Designing a minibinder for a Polaribacter two-component hybrid sensor and regulator

The chemical problem at this site was that acidic side chains sat right beside hydrophobic ones, so a binder had to cover greasy surface without stranding carboxylates away from water. The target was a two-component hybrid sensor and regulator from Polaribacter, possibly just one domain of it, and the binder had 69 residues. Nothing here was made or tested in a lab; all structures and binding effects are predictions.

Target sequence: MQKMFKILVVEDTLVIREELTDILSLEGYQVFEADNGNIGFDVALKEAPNLIISDILMPELDGFGMYKKLQTHNKTRIIPLIFLSAKAETEDITTGLNLGAKNYLTKPININILLNTIKTEEY

Starting binder: QRRREEVLERIRALARQAERLAGESRSGALLRALRKYLSRPEKNPDDEQALLILEYLVERFEERLAEEQ

Predicted starting complex, target first:
């Protein structure tokens, strides 16, 4: 039996988190959820997802802070991450890429672009 | 605006076929998602995201119907 590809979705807005989870589940991915960066870090450490999709702006620990924290641990620093942003400002894009994020997608999320981006991470 | 109406028209065309498949097929998860997003209250101001979700779901459902032919 083939193992499912595990995706962690870190998003503080319930509606957006549900939308991503529903779409990714329909595509056959195993989806874990977190509503802030602190929980996102804990879930990443516990479940060892193959990919993280995270919003940047979140209360408590934001996406950048979470990613920096993930990079301090052997188990989680190798996990690729895609940032989602409601802003298309160059500053946010540059910051995410300088932290080593794999990709950056803007809201509203084009579903086909999202899914194609995920497929590049499956190998 | 016109794109939204086009998507809604496609959904209406699928509605009767969808109900026949809803309870017993692998299309059930798709139908539940489609009904969820069609009936979602307007709590999120991002209407464009909602439309992109609906378009995706309609395309996937149309693909499933074509496969059953």

On the binder's second helix, L30 lay against target L26, K36 paired with target E18 and D22, Y37 covered target E19 and hydrogen-bonded to D22, and R40 paired with E19. On its third helix, E48, Q49 and L52 met target P108, with Q49 also bonding to the backbone of I109. Binder I53 touched target E19 and I111, while Y56 lay across target I23, I111 and L115 and shared E27 with binder R60. Every change below is in the binder, and each variant was built from and compared with the current lead, initially this design.

My read on E24F, N44D, E48I and R64E was probably no real difference in affinity. Isoleucine at 48 touched target P108 as glutamate had, the other positions stayed out of contact, and binder L52 lost P108. The lead stayed.

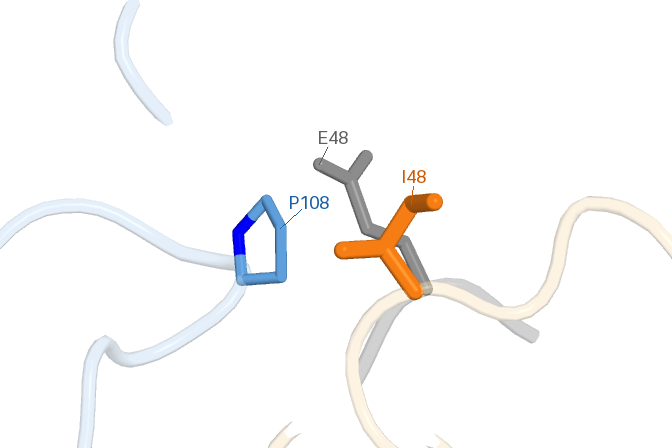
E48I beside target P108, with the old side chain gray, the new one orange and target residues blue, as in all the close-ups. The close-ups each come from a single predicted structure, whose polar contacts are dashed; only those that persist from model to model count as bonds in the text.

For L30E, Y37F and Y56L, the predicted binding outcome was a large loss. The variant could not be placed reliably, so only the old contacts offer clues. The changes put a charge where target L26 had met leucine and removed the hydroxyls available to target D22 and E27.

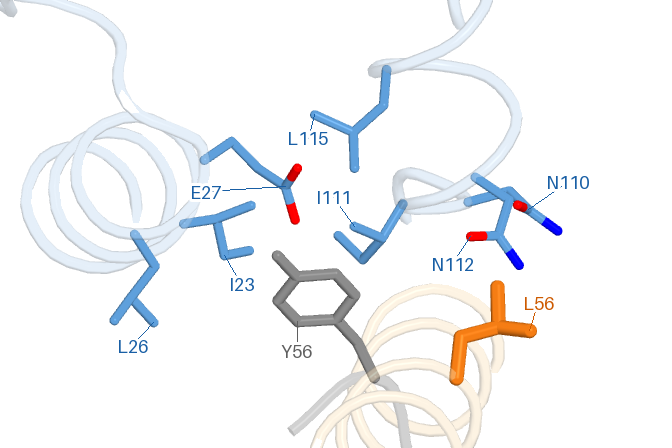
Y56L laid onto the earlier pose, with target I23, L26, E27, I111 and L115 among the residues drawn.

With Q49V, Y56L and R60Y, predicted affinity worsened sharply. No dependable pose emerged. Valine's side chain cannot hydrogen-bond to the target I109 backbone, and target E27 stood to lose both its tyrosine partner at 56 and its salt bridge.

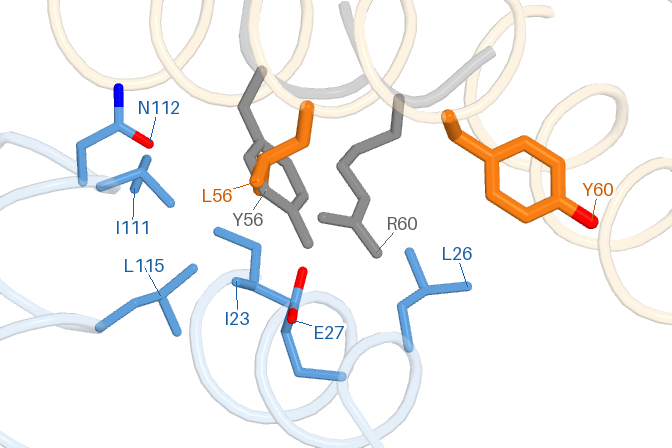
Y56L and R60Y laid onto the earlier pose, near target I23, E27, I111 and L115.

Taken together, G28D, L34Y, S39E and F61V were computed to be unfavorable for binding. The pose was uncertain, and since none of these positions had held a steady target contact, the interface does not explain the result.

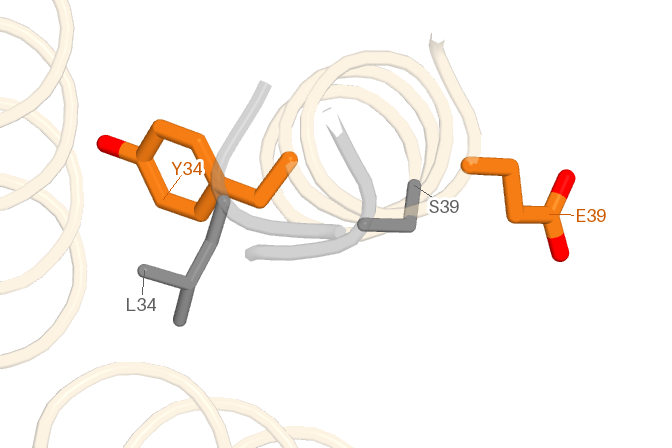
L34Y and S39E, with no target residue close enough to draw.

I read Y37H, R40K, E48L and L52M as a probable loss in affinity. The model gave no trustworthy placement. All had been contact positions, facing target E19, D22 or P108. The shorter histidine may have missed tyrosine's bond to D22, but no change was isolated.

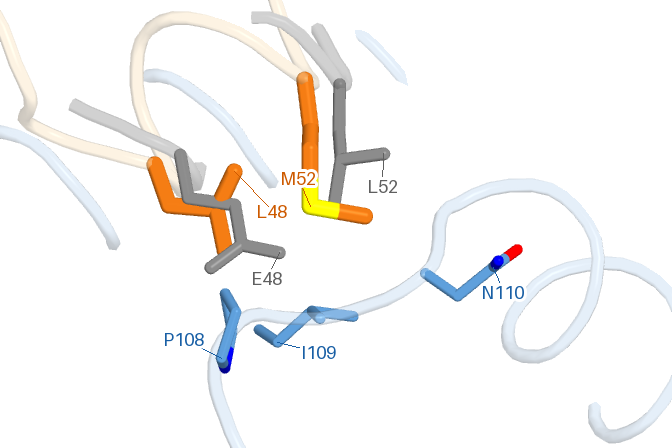
L52M and E48L near target P108, I109 and N110.

Against the current lead, A29W, D46H and Y56L came out as a large predicted loss. Again the pose was unresolved. A29 had only grazed target L26 and D46 had no steady contact, which made the missing Y56 ring the main suspect, as it was common to every Y56L variant.

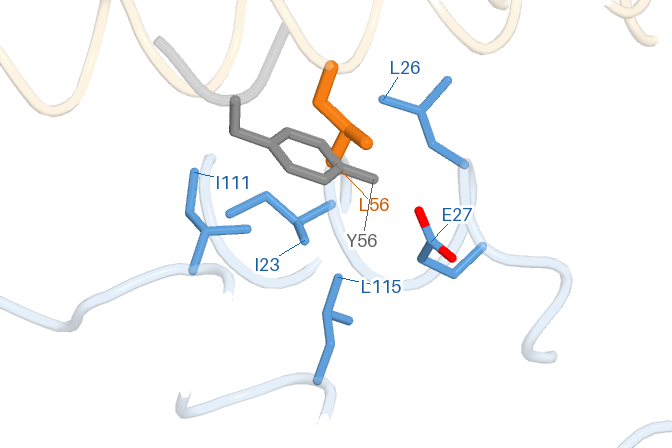
Y56L among target I23, L26, E27, I111 and L115.

After F61M alone, modelled affinity improved, and this became the current lead. Neither residue made steady contact with the target, so contacts cannot account for the gain. The flexible methionine may have suited the binder's own packing.

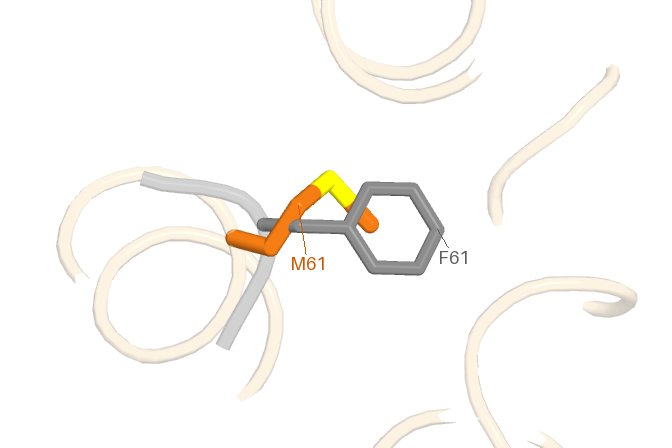
F61M, with no target residue near enough to show.

The expected effect of R40S, L52F and E59Y was strongly unfavorable for binding. No reliable complex was found. Serine gave up the charge that paired with target E19, phenylalanine added bulk by target P108, and tyrosine replaced a glutamate that hydrogen-bonded to target N112 in the lead.

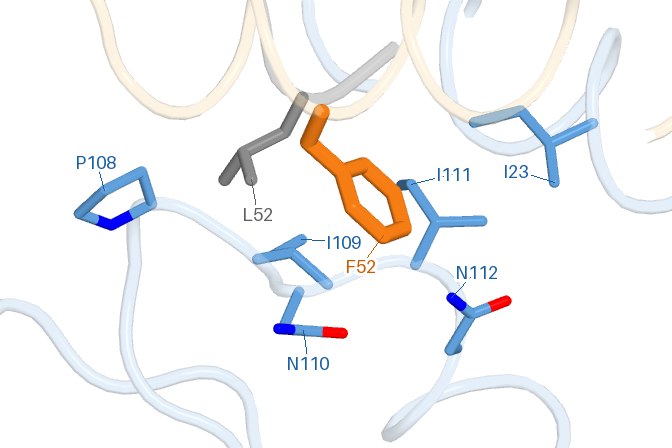
L52F laid onto the earlier pose, near target P108, I109, N110 and I111.

My reading of Y37H, Q49L and R60I was probably a large drop in affinity. The placement was doubtful. These changes disturbed the binder's polar links to target D22, the I109 backbone and E27, and neither leucine nor isoleucine could supply a replacement.

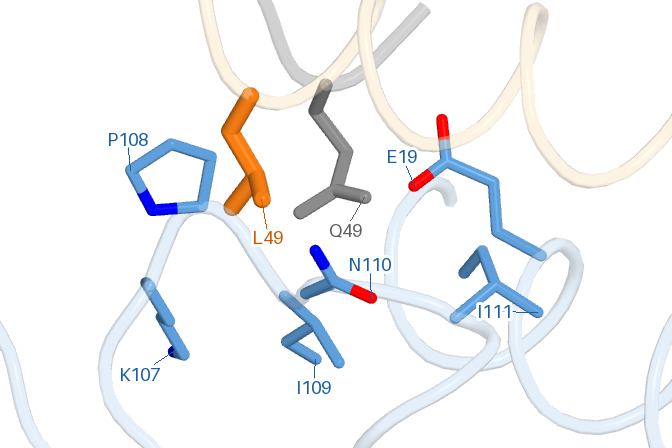
Q49L laid onto the earlier pose, near target E19, P108, I109 and I111.

The outcome for R40E alone was a predicted loss of binding. Arginine had formed a salt bridge with target E19, whereas glutamate made no steady contact. Turning attraction into like-charge repulsion is the natural explanation.

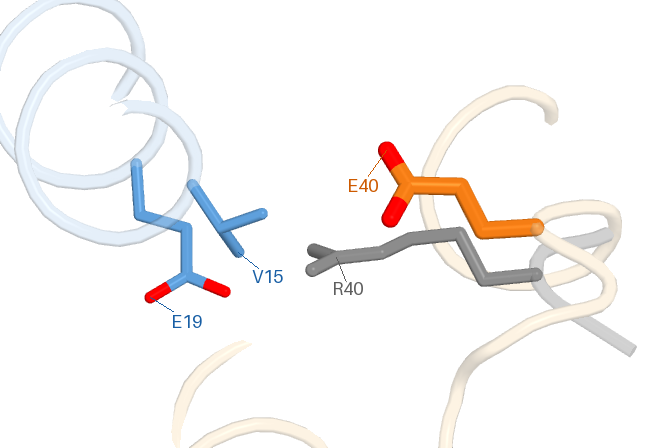
R40E opposite target V15 and E19.

With G28D, A33L and E55A, computed affinity improved, and all were carried into the current lead. Alanine at 33 had scarcely reached target L26, but leucine lay against both L26 and D22. Positions 28 and 55 stayed out of contact. Binder R26 gained a bond to the target L26 backbone and a salt bridge to E27, and binder Q49 reached target E19, while R60 lost its E27 bridge and I53 lost target I23. Leucine filling spare room is a plausible cause, though it was not tried alone.

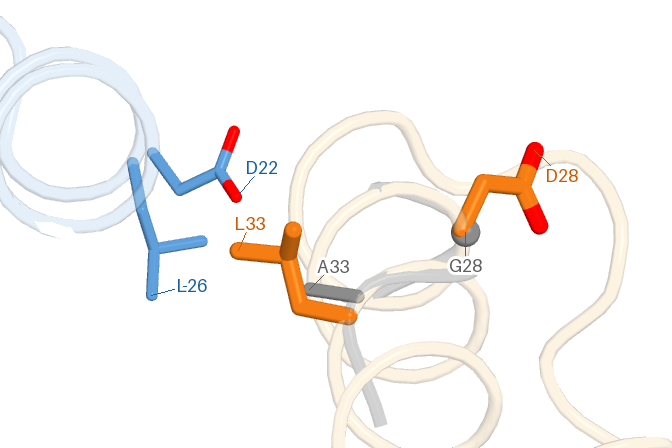
A33L and G28D, with target D22 and L26.

As a set, R26K, L30F, I53Q and Y56W were predicted to be very unfavorable for binding. With no credible pose, I can only infer that larger rings crowded target L26 and the I111/L115 patch, or that glutamine suited I111 poorly. Lysine may also have missed the new R26 contacts.

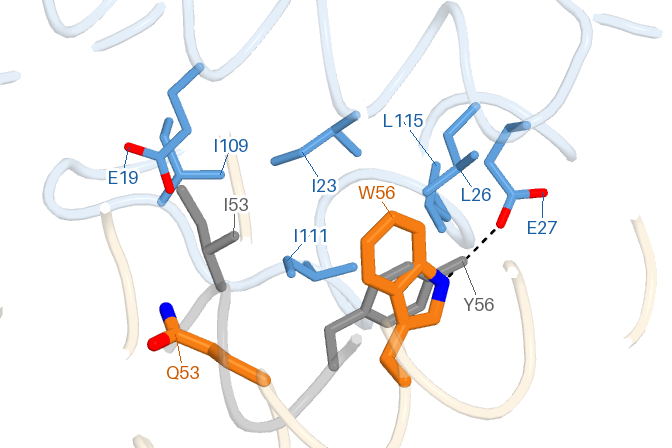
Y56W and I53Q near target E19, I23, E27, I111 and L115.

I took L30V, I53W and Y56W to be a probable steep loss in affinity. This variant also lacked a settled pose. Valine shortened the reach toward target L26, and tryptophans a helical turn apart may have been too bulky around target I111.

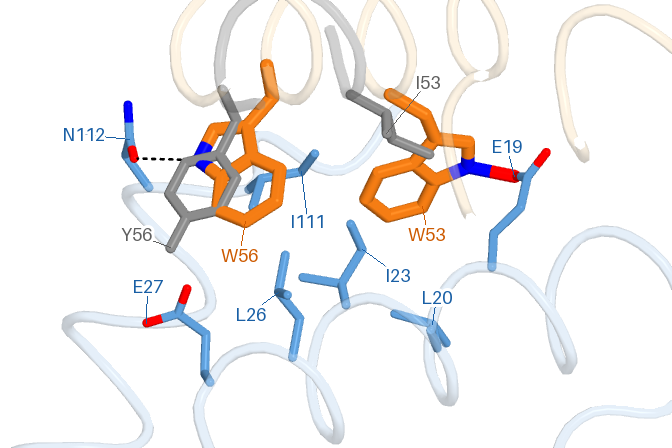
Y56W and I53W near target E19, I23, E27 and I111.

For Q49W by itself, the modelled binding outcome was a large loss. Tryptophan kept target E19, P108 and I109 and added I16 and K107, but the hydrogen bond to the I109 backbone disappeared. Wider contact apparently could not replace a well-placed amide.

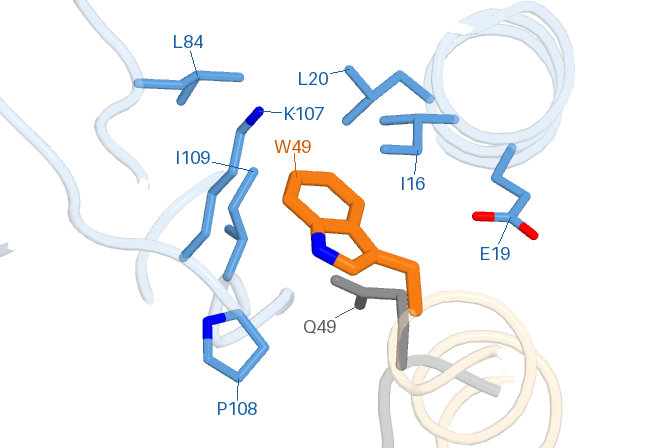
Q49W among target I16, E19, K107, P108 and I109.

After K36R, R40K and R60K, predicted affinity fell a long way. Positions 36 and 40 kept their salt bridges, K60 gained one to target E27, and binder I53 regained target I23. Binder Y37 lost its packing against target D22, and Q49 against E19, but the contacts hardly explain so large a drop. Conserving charge did not guarantee the same fit.

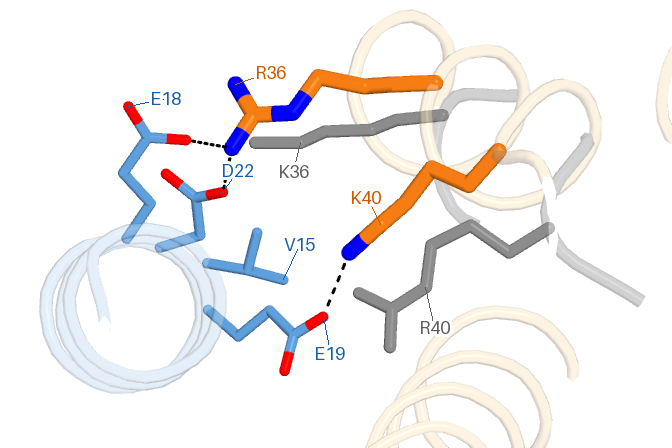
K36R and R40K facing target V15, E18, E19 and D22.

The computed effect of K36F alone was unfavorable for binding. Lysine had bridged target E18 and D22, while phenylalanine held no steady contact, probably because a neutral ring offers carboxylates little. Binder Y56 picked up target L26, but the links from binder R26 to E27 and Q49 to E19 weakened or went.

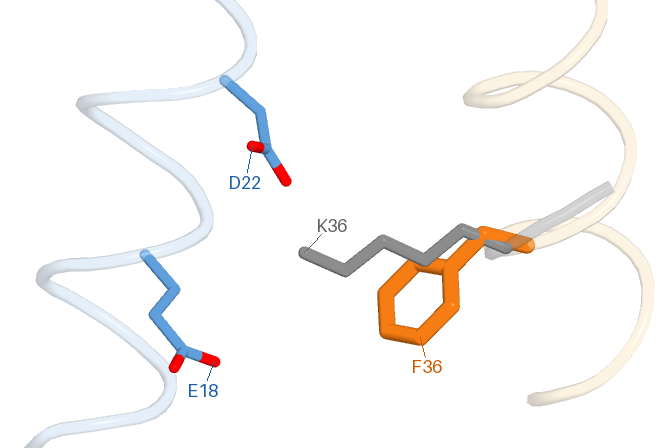
K36F opposite target E18 and D22.

My read on A29S, R40H, E48K and Q49M was a probable decline in affinity. Positions 29 and 48 kept their contacts, but histidine only brushed target E19, and methionine gained target L20 while losing P108 and the I109 backbone bond. Binder D47 also came near the like-charged E19. The lost polar pairings seem the likeliest cause.

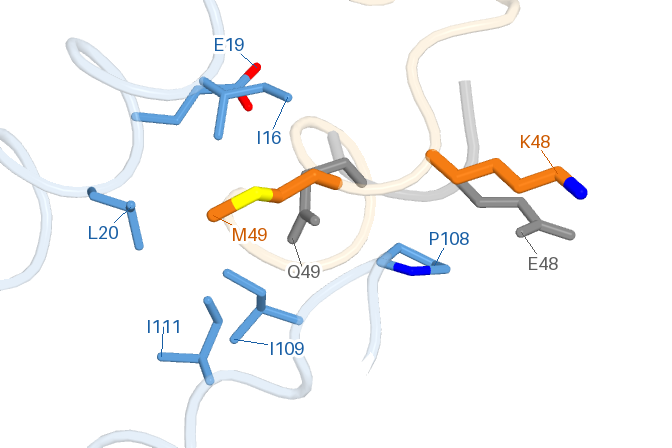
Q49M and E48K near target E19, L20, P108 and I109.

Relative to the current lead, L8E, R26D and Y56H gave a large predicted loss. Position 8 stayed away from the target, and aspartate lost arginine's hold on target L26 and E27. Histidine still bonded to E27 and touched I111 but missed target L115, and binder I53 lost I111. Although binder R60 recovered its E27 bridge, the hydrophobic patch was less well covered, which probably contributed.

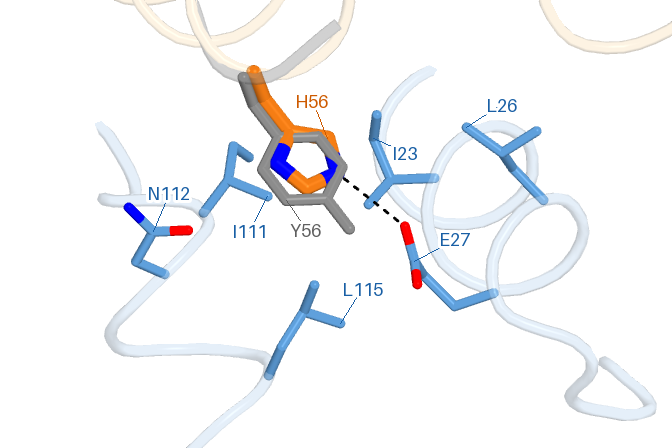
Y56H near target I23, E27, I111 and L115.

With A29P, R40K, P41V and N44D, predicted affinity improved, and all were kept. Lysine preserved the bridge to target E19, proline skimmed target L26, and positions 41 and 44 made no steady contact. Binder I53 regained target I23 and R60 regained E27, but R26 lost its contacts, K36 lost target E18, and D47 approached E19. These trades do not clearly explain the gain, and R40K had also appeared in losing variants. Moving proline from within the second helix to near its start may have helped the fold.

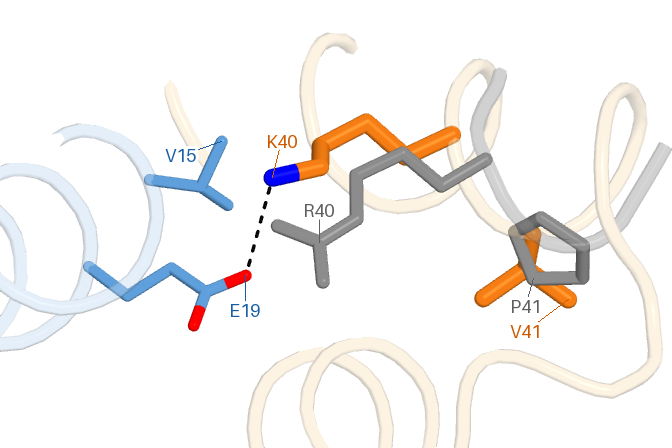
R40K and P41V, with target V15 and E19.

That last variant was the best overall, with a confidently modelled interface and far better predicted binding than the start. It carried G28D, A29P, A33L, R40K, P41V, N44D, E55A and F61M.

Final binder: QRRREEVLERIRALARQAERLAGESRSDPLLRLLRKYLSKVEKDPDDEQALLILAYLVERMEERLAEEQ

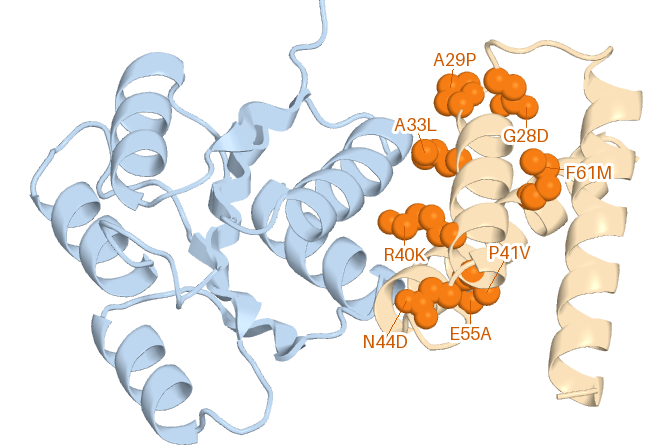
The final complex, with the target pale blue, the binder pale orange and side chains that differ from the start as orange spheres.

For this target, the predictions favor a binder with tyrosine at 56, covering target I23, I111 and L115 while bonding to E27, and glutamine at 49 for the target I109 backbone. They favor lysine at 36 facing target D22 and lysine or arginine at 40 facing E19. The best design also used Y37 for target D22, R60 for E27, leucines at 30 and 33 against L26, L52 against P108 and I53 against I23 and I111, though these were only varied in combination. Away from the interface, methionine was preferred to phenylalanine at 61. The changes to avoid are an acid at 40 and a bulky aromatic at 36 or 49, each of which lowered predicted affinity alone, and replacements for Y56, since every variant carrying one fared far worse.